Tuning a minibinder against a Xanthocytophaga cupin domain

The target is a quercetin 2,3-dioxygenase C-terminal cupin domain-containing protein from Xanthocytophaga, and the sequence used here may be just one domain of it. The site is a patch of strands and neighboring loops that mixes hydrophobic, polar and charged side chains. The binder is a helical protein of 69 residues. Every structure and outcome below is a computed prediction, and none has been tested experimentally.

Target sequence: MIVQNKAVIHLAEQRGFLSSEGQKSYVTFNFGEYQNEHRKPFGVLQLWNEEILSAEKSIELTVPQSVEVVLVPLAGLIEYKDSKGTENFISAGQIYVTSLSEGTSYRIINPFEKDETVICLHMWLTRRTTDIADPTEQITFNLDEINQLLPLITATTKPYLCYIGKYDGRVKGEYTLTDNRNGIYVFVITGAFEVQDRLLHAKDALALWETESIDFEALSEGAILLLFEVSGEFPA

Starting binder sequence: MSKKAIVKAYKVAAKLFEAGEGVDEKKIRKLFKEAGISDEDINKVWSAYYATGSDTMQALIAAVNSLLN

The two are predicted to dock like this:
Amino acid sequence: MIVQNKAVIHLAEQRGFLSSEGQKSYVTFNFGEYQNEHRKPFGVLQLWNEEILSAEKSIELTVPQSVEVVLVPLAGLIEYKDSKGTENFISAGQIYVTSLSEGTSYRIINPFEKDETVICLHMWLTRRTTDIADPTEQITFNLDEINQLLPLITATTKPYLCYIGKYDGRVKGEYTLTDNRNGIYVFVITGAFEVQDRLLHAKDALALWETESIDFEALSEGAILLLFEVSGEFPA
Amino acid sequence: MSKKAIVKAYKVAAKLFEAGEGVDEKKIRKLFKEAGISDEDINKVWSAYYATGSDTMQALIAAVNSLLN
Repeated sequence: MIVQNKAVIHLAEQRGFLSSEGQKSYVTFNFGEYQNEHRKPFGVLQLWNEEILSAEKSIELTVPQSVEVVLVPLAGLIEYKDSKGTENFISAGQIYVTSLSEGTSYRIINPFEKDETVICLHMWLTRRTTDIADPTEQITFNLDEINQLLPLITATTKPYLCYIGKYDGRVKGEYTLTDNRNGIYVFVITGAFEVQDRLLHAKDALALWETESIDFEALSEGAILLLFEVSGEFPA
Repeated sequence: MSKKAIVKAYKVAAKLFEAGEGVDEKKIRKLFKEAGISDEDINKVWSAYYATGSDTMQALIAAVNSLLN
């Protein structure tokens, strides 16, 4: 008998939706007033939001526990500011990672004055000890390096790893976990993939655990996926 | 360099990158000027770009970002 891998598909249309004037959030895990018994955190992955901001709009959050905040702009340019005095601009083609202790506030800002919308992926990954700050990191990646996973976050001190890849249509890839006790979260940024025999379109995701590796195939030209390997506790 | 000038420079560079264009300094200087970026700020962008040691649009975008960060 072959034991099948544990998996959950997170469809884009099944995300929660929070909005205010000039700000929209598509939320994957329980956040704010969005509460669903089937959307509990995945290991250390606590928050996965798509933030959509009109010109000059911002969101402000206070972290309820020590977390790694990860920002990936998908369109445009964002400005990050926190209550510790850190300020950065982050563009498409970059990933921004900062460790915040419980009670720290930050803002994600659309710095454009008019008629520009920015779109940013926004994640929290829990961390047991963030009282000694890991340095803020801003890493540039080049998607012209196609048909491979590019390492974005691989520091051994973090409870997660992150990769991004852009693929020609019909090109296959694979990922071997560094620890088979970890989970994998695959999110499609652009196009479509088949991941472990599941069809994912843009903004769909697949959570996998109790596996040693995953395989995938791009189903469209120039498809882009984002992959996290995460530690923590997973469903039995 | 002002935050407003940085955002204008980013918008110009990002449009060229999305169009698959390469780095043409004369053309891009003209576009920066048309966007209302001062000659002084344009010169700062190119100084940061040349410090990268790369000739890509990604390097130009990184140079623009570095002027705030």

At the start, the binder's first helix lies against the target's L77, F89, P111 and F112, and its lysines pair with the target's E79, E87, E113 and E116. Its fourth helix and C-terminal tail meet the target's N88, F89 and S91. Each design applies its substitutions to the running best, initially this starting binder, and is compared with it. Substitutions always refer to binder residues.

1. N69->Q lengthens the binder's last residue by one methylene. The asparagine rests against the target's N88 and hydrogen bonds both to it and to the backbone of F89. The design is predicted to bind much more tightly and becomes the running best. Q69 itself makes no lasting contact. Elsewhere, binder K3 now packs against target E79, I6 against target F89 and A62 against target T140, while binder K11 loses its salt bridge to target E116. Releasing the tail may let the helices settle more snugly, so a hydrogen bond in a model is not necessarily worth preserving.

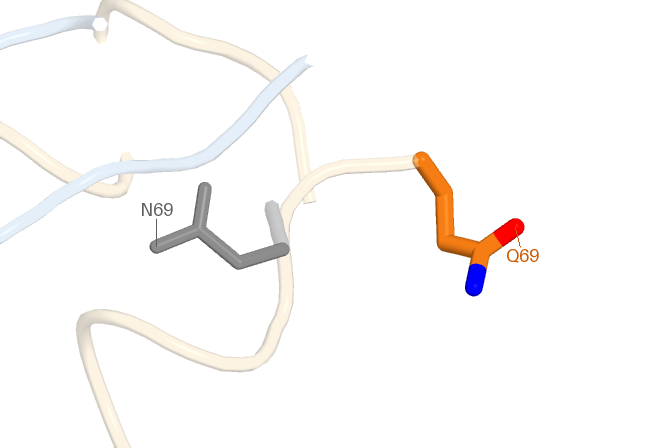
N69->Q with the old binder laid onto the new pose, the old side chain in gray and the new in orange; target residues, blue in these close-ups, are too distant to be drawn here. Throughout, dashed lines are the polar contacts of just the one model drawn; the text goes by what most predictions agree on, which may be fewer bonds.

2. K3->S/L68->F alters both ends of the binder. K3 forms salt bridges with the target's E79 and E87 and lies against E79 and F89, although the target's positive K81 is also close. L68 touches the target's E87 and F89. The pair is computed to be unfavorable and is dropped. S3 retains only the contact with F89, and F68 has the same partners as the leucine. Losing the salt bridges is a plausible cost, but the larger ring could also contribute.

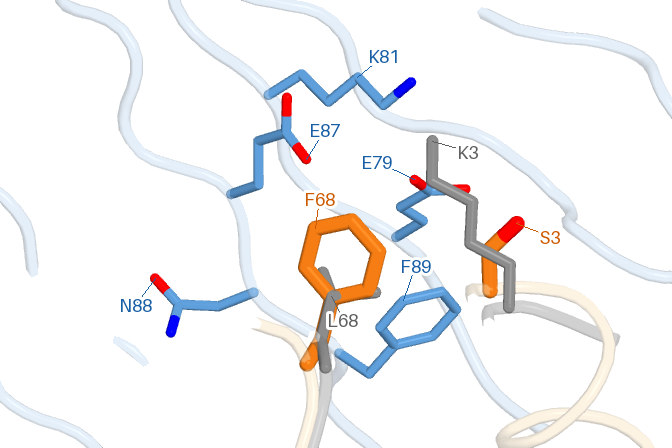
K3->S/L68->F beside target residues E79, K81, E87, N88 and F89.

3. K4->L replaces a first-helix lysine that forms a salt bridge with the target's E113. By the model, this binder is far less likely to bind, and K4 stays. No reliable bound arrangement emerges, so the leucine's contacts cannot be read. Leucine cannot complement a carboxylate, which suggests that this charge pair helps locate the helix on the target's loop.

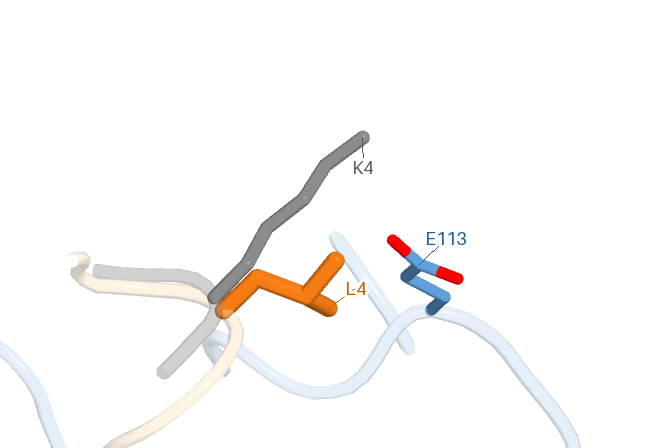
K4->L with target residue E113.

4. Y10->F/A62->P changes the first and fourth helices. Y10 hydrogen bonds to the backbone of target G76 and nestles among G76, L77, S91 and F112, while A62 sits against target T140. The combination is predicted to be strongly deleterious and is discarded. The model cannot place the binder with confidence. Phenylalanine lacks the hydroxyl for the hydrogen bond, and proline tends to disrupt a helix, so either substitution could be responsible.

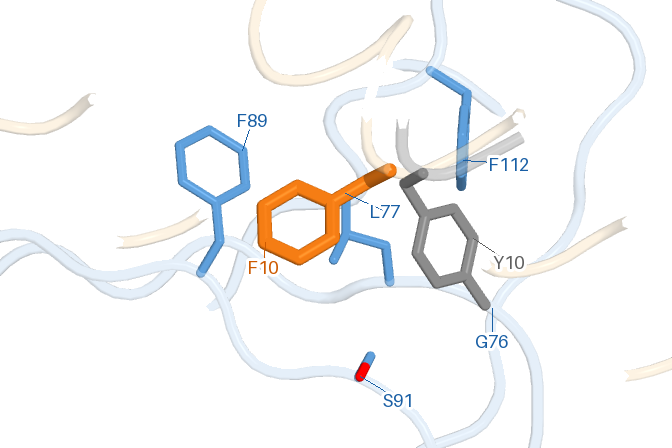
Y10->F among target residues G76, L77, F89, S91 and F112.

5. Y50->R puts a positive charge in the third helix, replacing a tyrosine that has no persistent contact with the target. Binding is predicted to be much weaker, so the running best is unchanged. The complex has no well-defined arrangement, and interface contacts do not explain why. The tyrosine may support the binder's own fold.

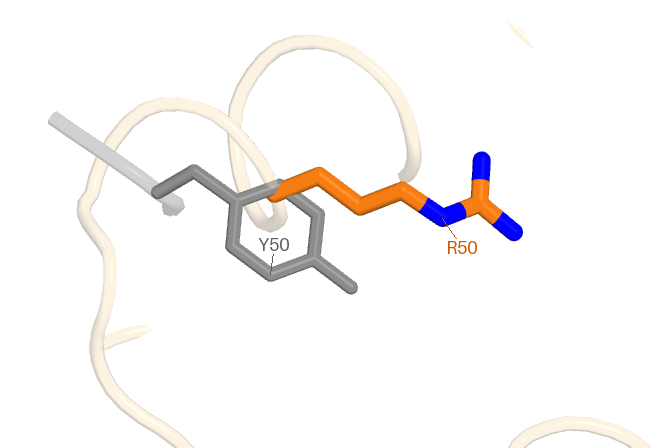
Y50->R, with no target residue near enough to be drawn.

6. I6->V/A62->I shrinks one hydrophobic side chain and enlarges another. I6 leans on the target's F89, and A62 on its T140. The model finds this design much less likely to bind, and neither substitution is kept. Its placement on the target is uncertain. Valine might fall short of F89, or branched isoleucine might crowd a space that suits alanine, but the two effects cannot be separated.

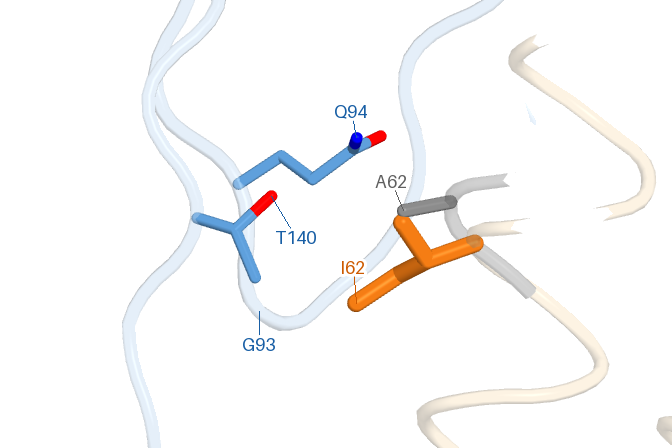
A62->I near target residues G93, Q94 and T140.

7. Y49->F/N65->V makes two positions less polar. Y49, in the third helix, makes no regular contact with the target. N65, in the fourth, touches target F89 and hydrogen bonds to S91 and Q94. The design is predicted to bind more tightly, and both substitutions enter the running best. F49 remains off the interface, while V65 gives up the hydrogen bonds and packs against the target's L77 and F89. A compact hydrophobic group probably suits that surface better than an amide, which must shed water on burial. A contribution from F49 cannot be excluded.

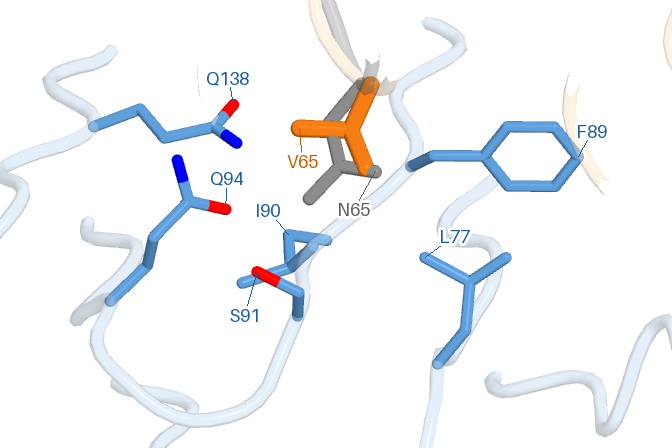
N65->V with target residues L77, F89, S91 and Q94 among those shown.

8. K11->I exchanges a first-helix lysine that now rests on the target's F112. The substitution is predicted to be neutral and is not adopted. I11 touches F112 too, and binder A62 loses contact with target T140. The lysine's hydrocarbon stem apparently serves about as well as isoleucine here, and its charge seems to matter little without the earlier salt bridge to target E116.

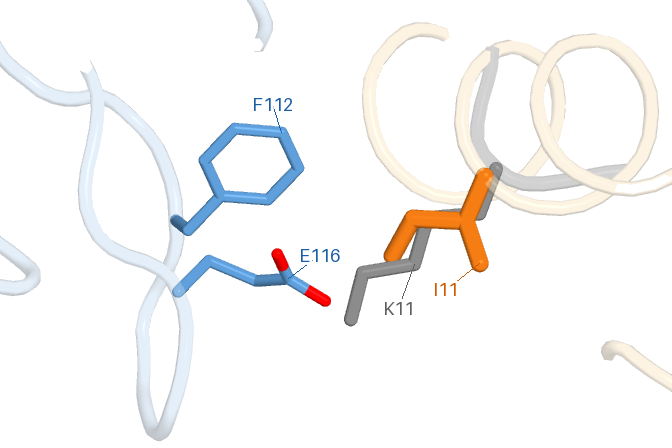
K11->I beside target residues F112 and E116.

9. V65->F introduces an aromatic ring where the valine meets the target's L77 and F89. This is computed to be highly unfavorable, and V65 is retained. F65 keeps both partners and also reaches the target's I90 and S91. Along the same helix, however, binder A62 leaves target T140, and binder Q58 trades a hydrogen bond with target N142 for packing on T140. The ring probably displaces the fourth helix: touching more of the target need not mean fitting it better.

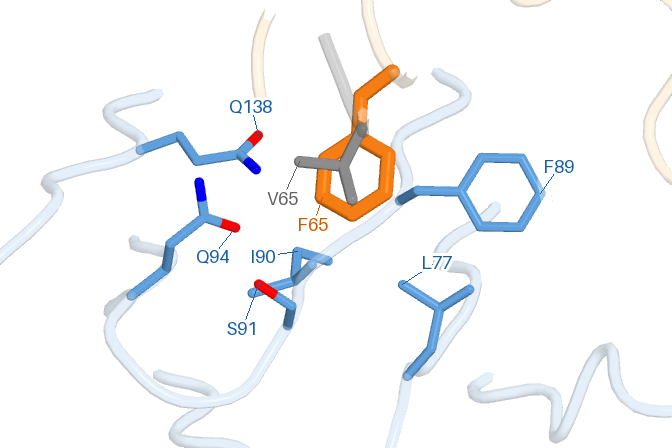
V65->F with target residues L77, F89, I90 and S91 among those shown.

10. S47->D/T52->S changes two third-helix residues, neither of which steadily touches the target. Predicted binding is about the same, and the running best stays as it is. D47 and S52 are also clear of the interface, which probably explains why the added charge and lost methyl group are tolerated together.

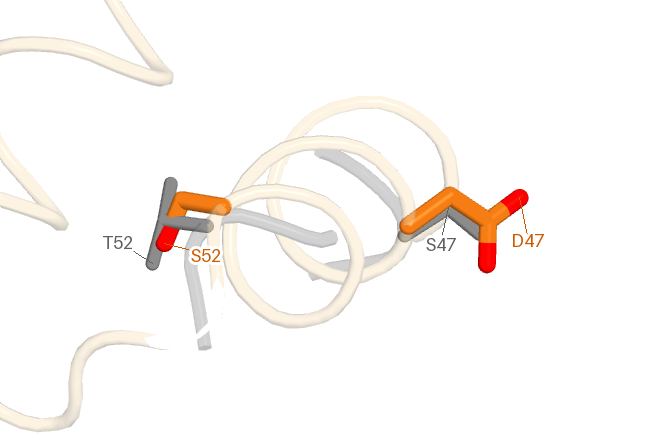
S47->D/T52->S, with no target residue within drawing range.

11. Y10->A removes the ring that contacts the target's G76, L77, S91 and F112, along with the hydrogen bond to the G76 backbone. The binder is predicted to bind far more weakly, so the tyrosine stays. A10 reaches only L77. Binder K3 no longer packs against target E79, nor V65 against L77. New contacts appear, a salt bridge from binder K15 to target E116 and packing of binder F17 on target A92 and G93, but they do not compensate. The binder seems to shift once its anchor is gone, and here the loss traces to position 10 alone.

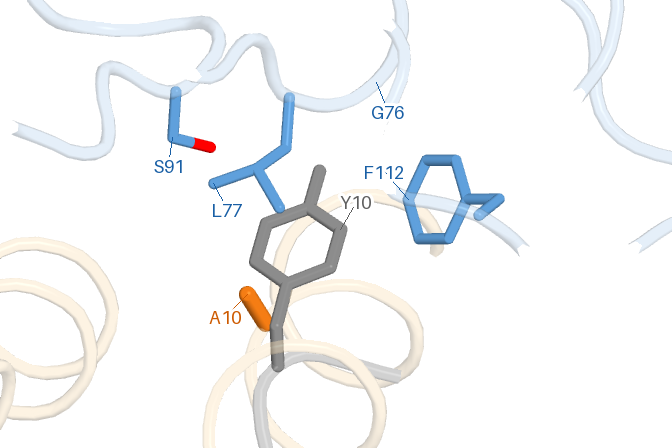
Y10->A among target residues G76, L77, S91 and F112.

12. I61->S puts a small polar residue in the fourth helix, where isoleucine only grazes the target's S91. The substitution is predicted to be severely deleterious and is rejected. S61 likewise just brushes S91, while binder V65 loses contact with target L77. Direct contacts at position 61 explain little. The isoleucine may instead brace the helix and keep V65 in position.

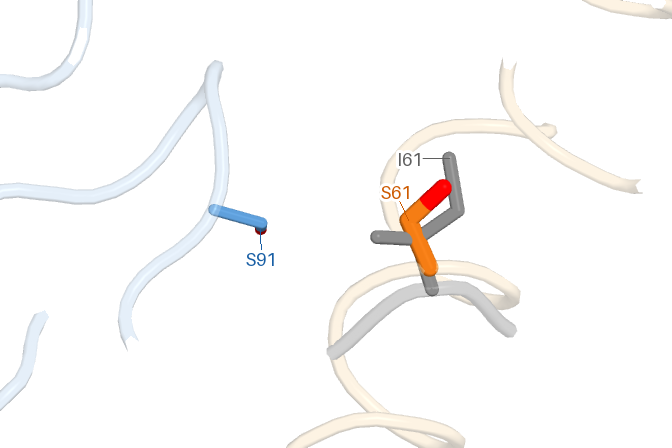
I61->S next to target residue S91.

13. L68->W enlarges a tail residue that now lies along the target's E87, N88 and F89. By the model, binding becomes less likely, and leucine is kept. W68 touches E87 and F89 but not N88, and binder V65 again separates from target L77. The bulky ring may lift this end of the binder, a reading consistent with design 2, which had phenylalanine here.

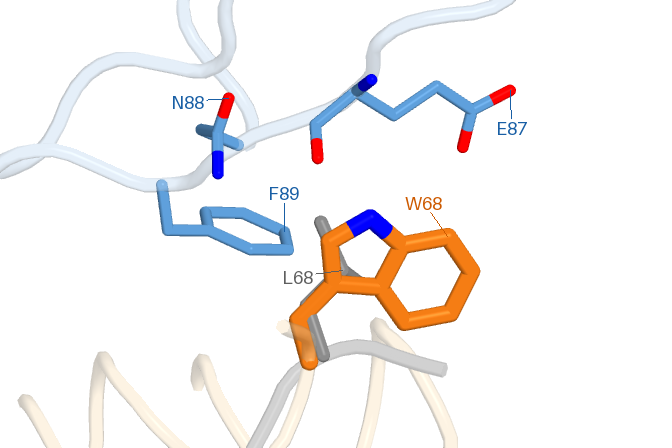
L68->W against target residues E87, N88 and F89.

14. Q58->M replaces a fourth-helix glutamine that hydrogen bonds to the target's N142. The substitution is computed to be favorable and joins the running best. M58 gives up that bond and lies against the target's G93 and T140. A hydrogen bond at the surface competes with water and may be worth little, whereas flexible, nonpolar methionine can probably cover the shallow surface offered by a glycine and a threonine.

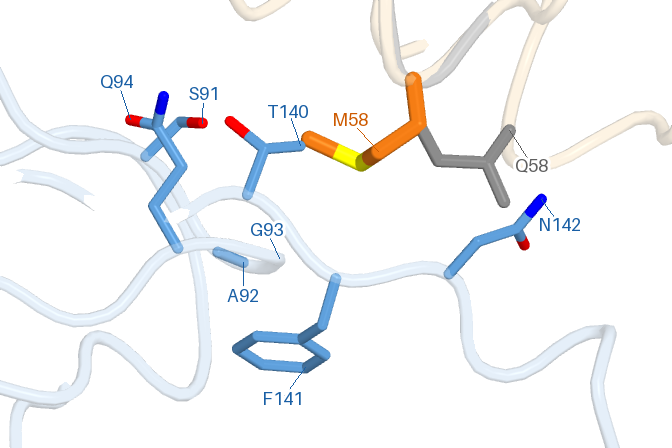
Q58->M with target residues G93, T140 and N142 among those shown.

15. Y10->I/M57->H pairs an aliphatic residue in the first helix with a histidine in the fourth. Y10 holds its hydrogen bond to the target's G76 backbone and its packing on G76, L77, S91 and F112, while M57 has no stable target contact. Much weaker binding is predicted, and the design is set aside. The model gives no dependable bound structure. Losing the tyrosine could be enough, judging by design 11, although H57 may add a cost of its own.

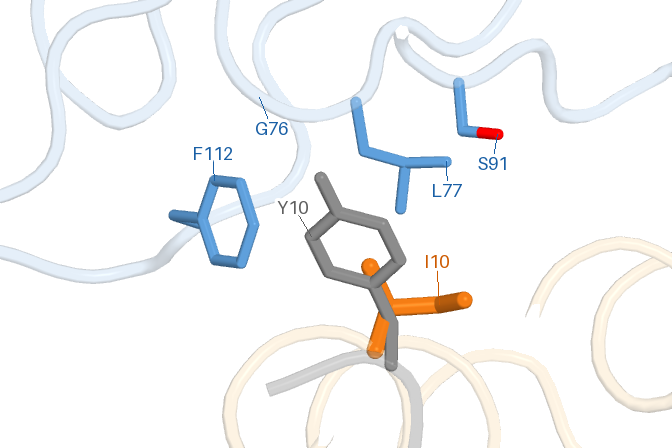
Y10->I among target residues G76, L77, S91 and F112.

The best binder overall is design 14, which carries Y49->F/Q58->M/N65->V/N69->Q. It is predicted to bind much more tightly than the starting binder, and its interface is modelled with confidence.

Final binder sequence: MSKKAIVKAYKVAAKLFEAGEGVDEKKIRKLFKEAGISDEDINKVWSAFYATGSDTMMALIAAVVSLLQ

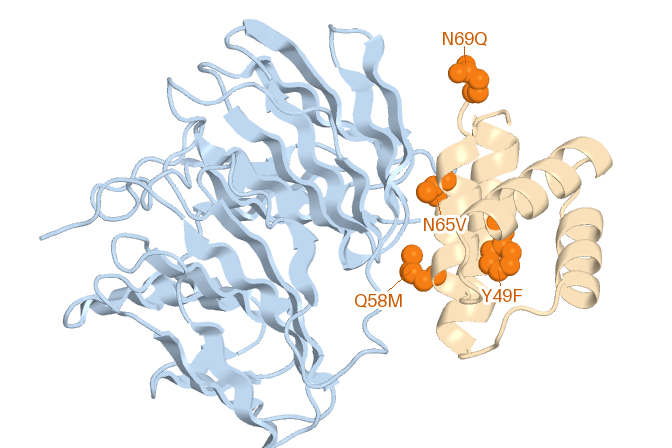
The final complex, with the target in pale blue, the binder in pale orange and the side chains that differ from the start as orange spheres.

Against this target, the predictions favor a hydrophobic center around the target's L77, F89 and F112, flanked by charge pairs. On the binder's first helix, they favor tyrosine at position 10, which both fills space and hydrogen bonds to the target's G76 backbone. Lysine at position 4 complements target E113. Lysine at position 3 plausibly does the same for E79 and E87, though it was never changed alone. Binder I6 and V7 cover target F89 and F112, and position 11 accepts lysine or isoleucine.

On the fourth helix and tail, the predictions favor well-sized nonpolar side chains: methionine at 58 against target G93 and T140, valine at 65 against target L77 and F89, and leucine at 68. Alanine at 62 is the cautious choice, since its replacements were tried only in pairs. Glutamine is preferred to asparagine at 69, despite making no steady contact. The predictions argue against bulky aromatics at 65 and 68, removing Y10 or the charge of K4, and polar replacements such as Y50->R and I61->S, which may undermine the binder's shape despite having little or no contact with the target.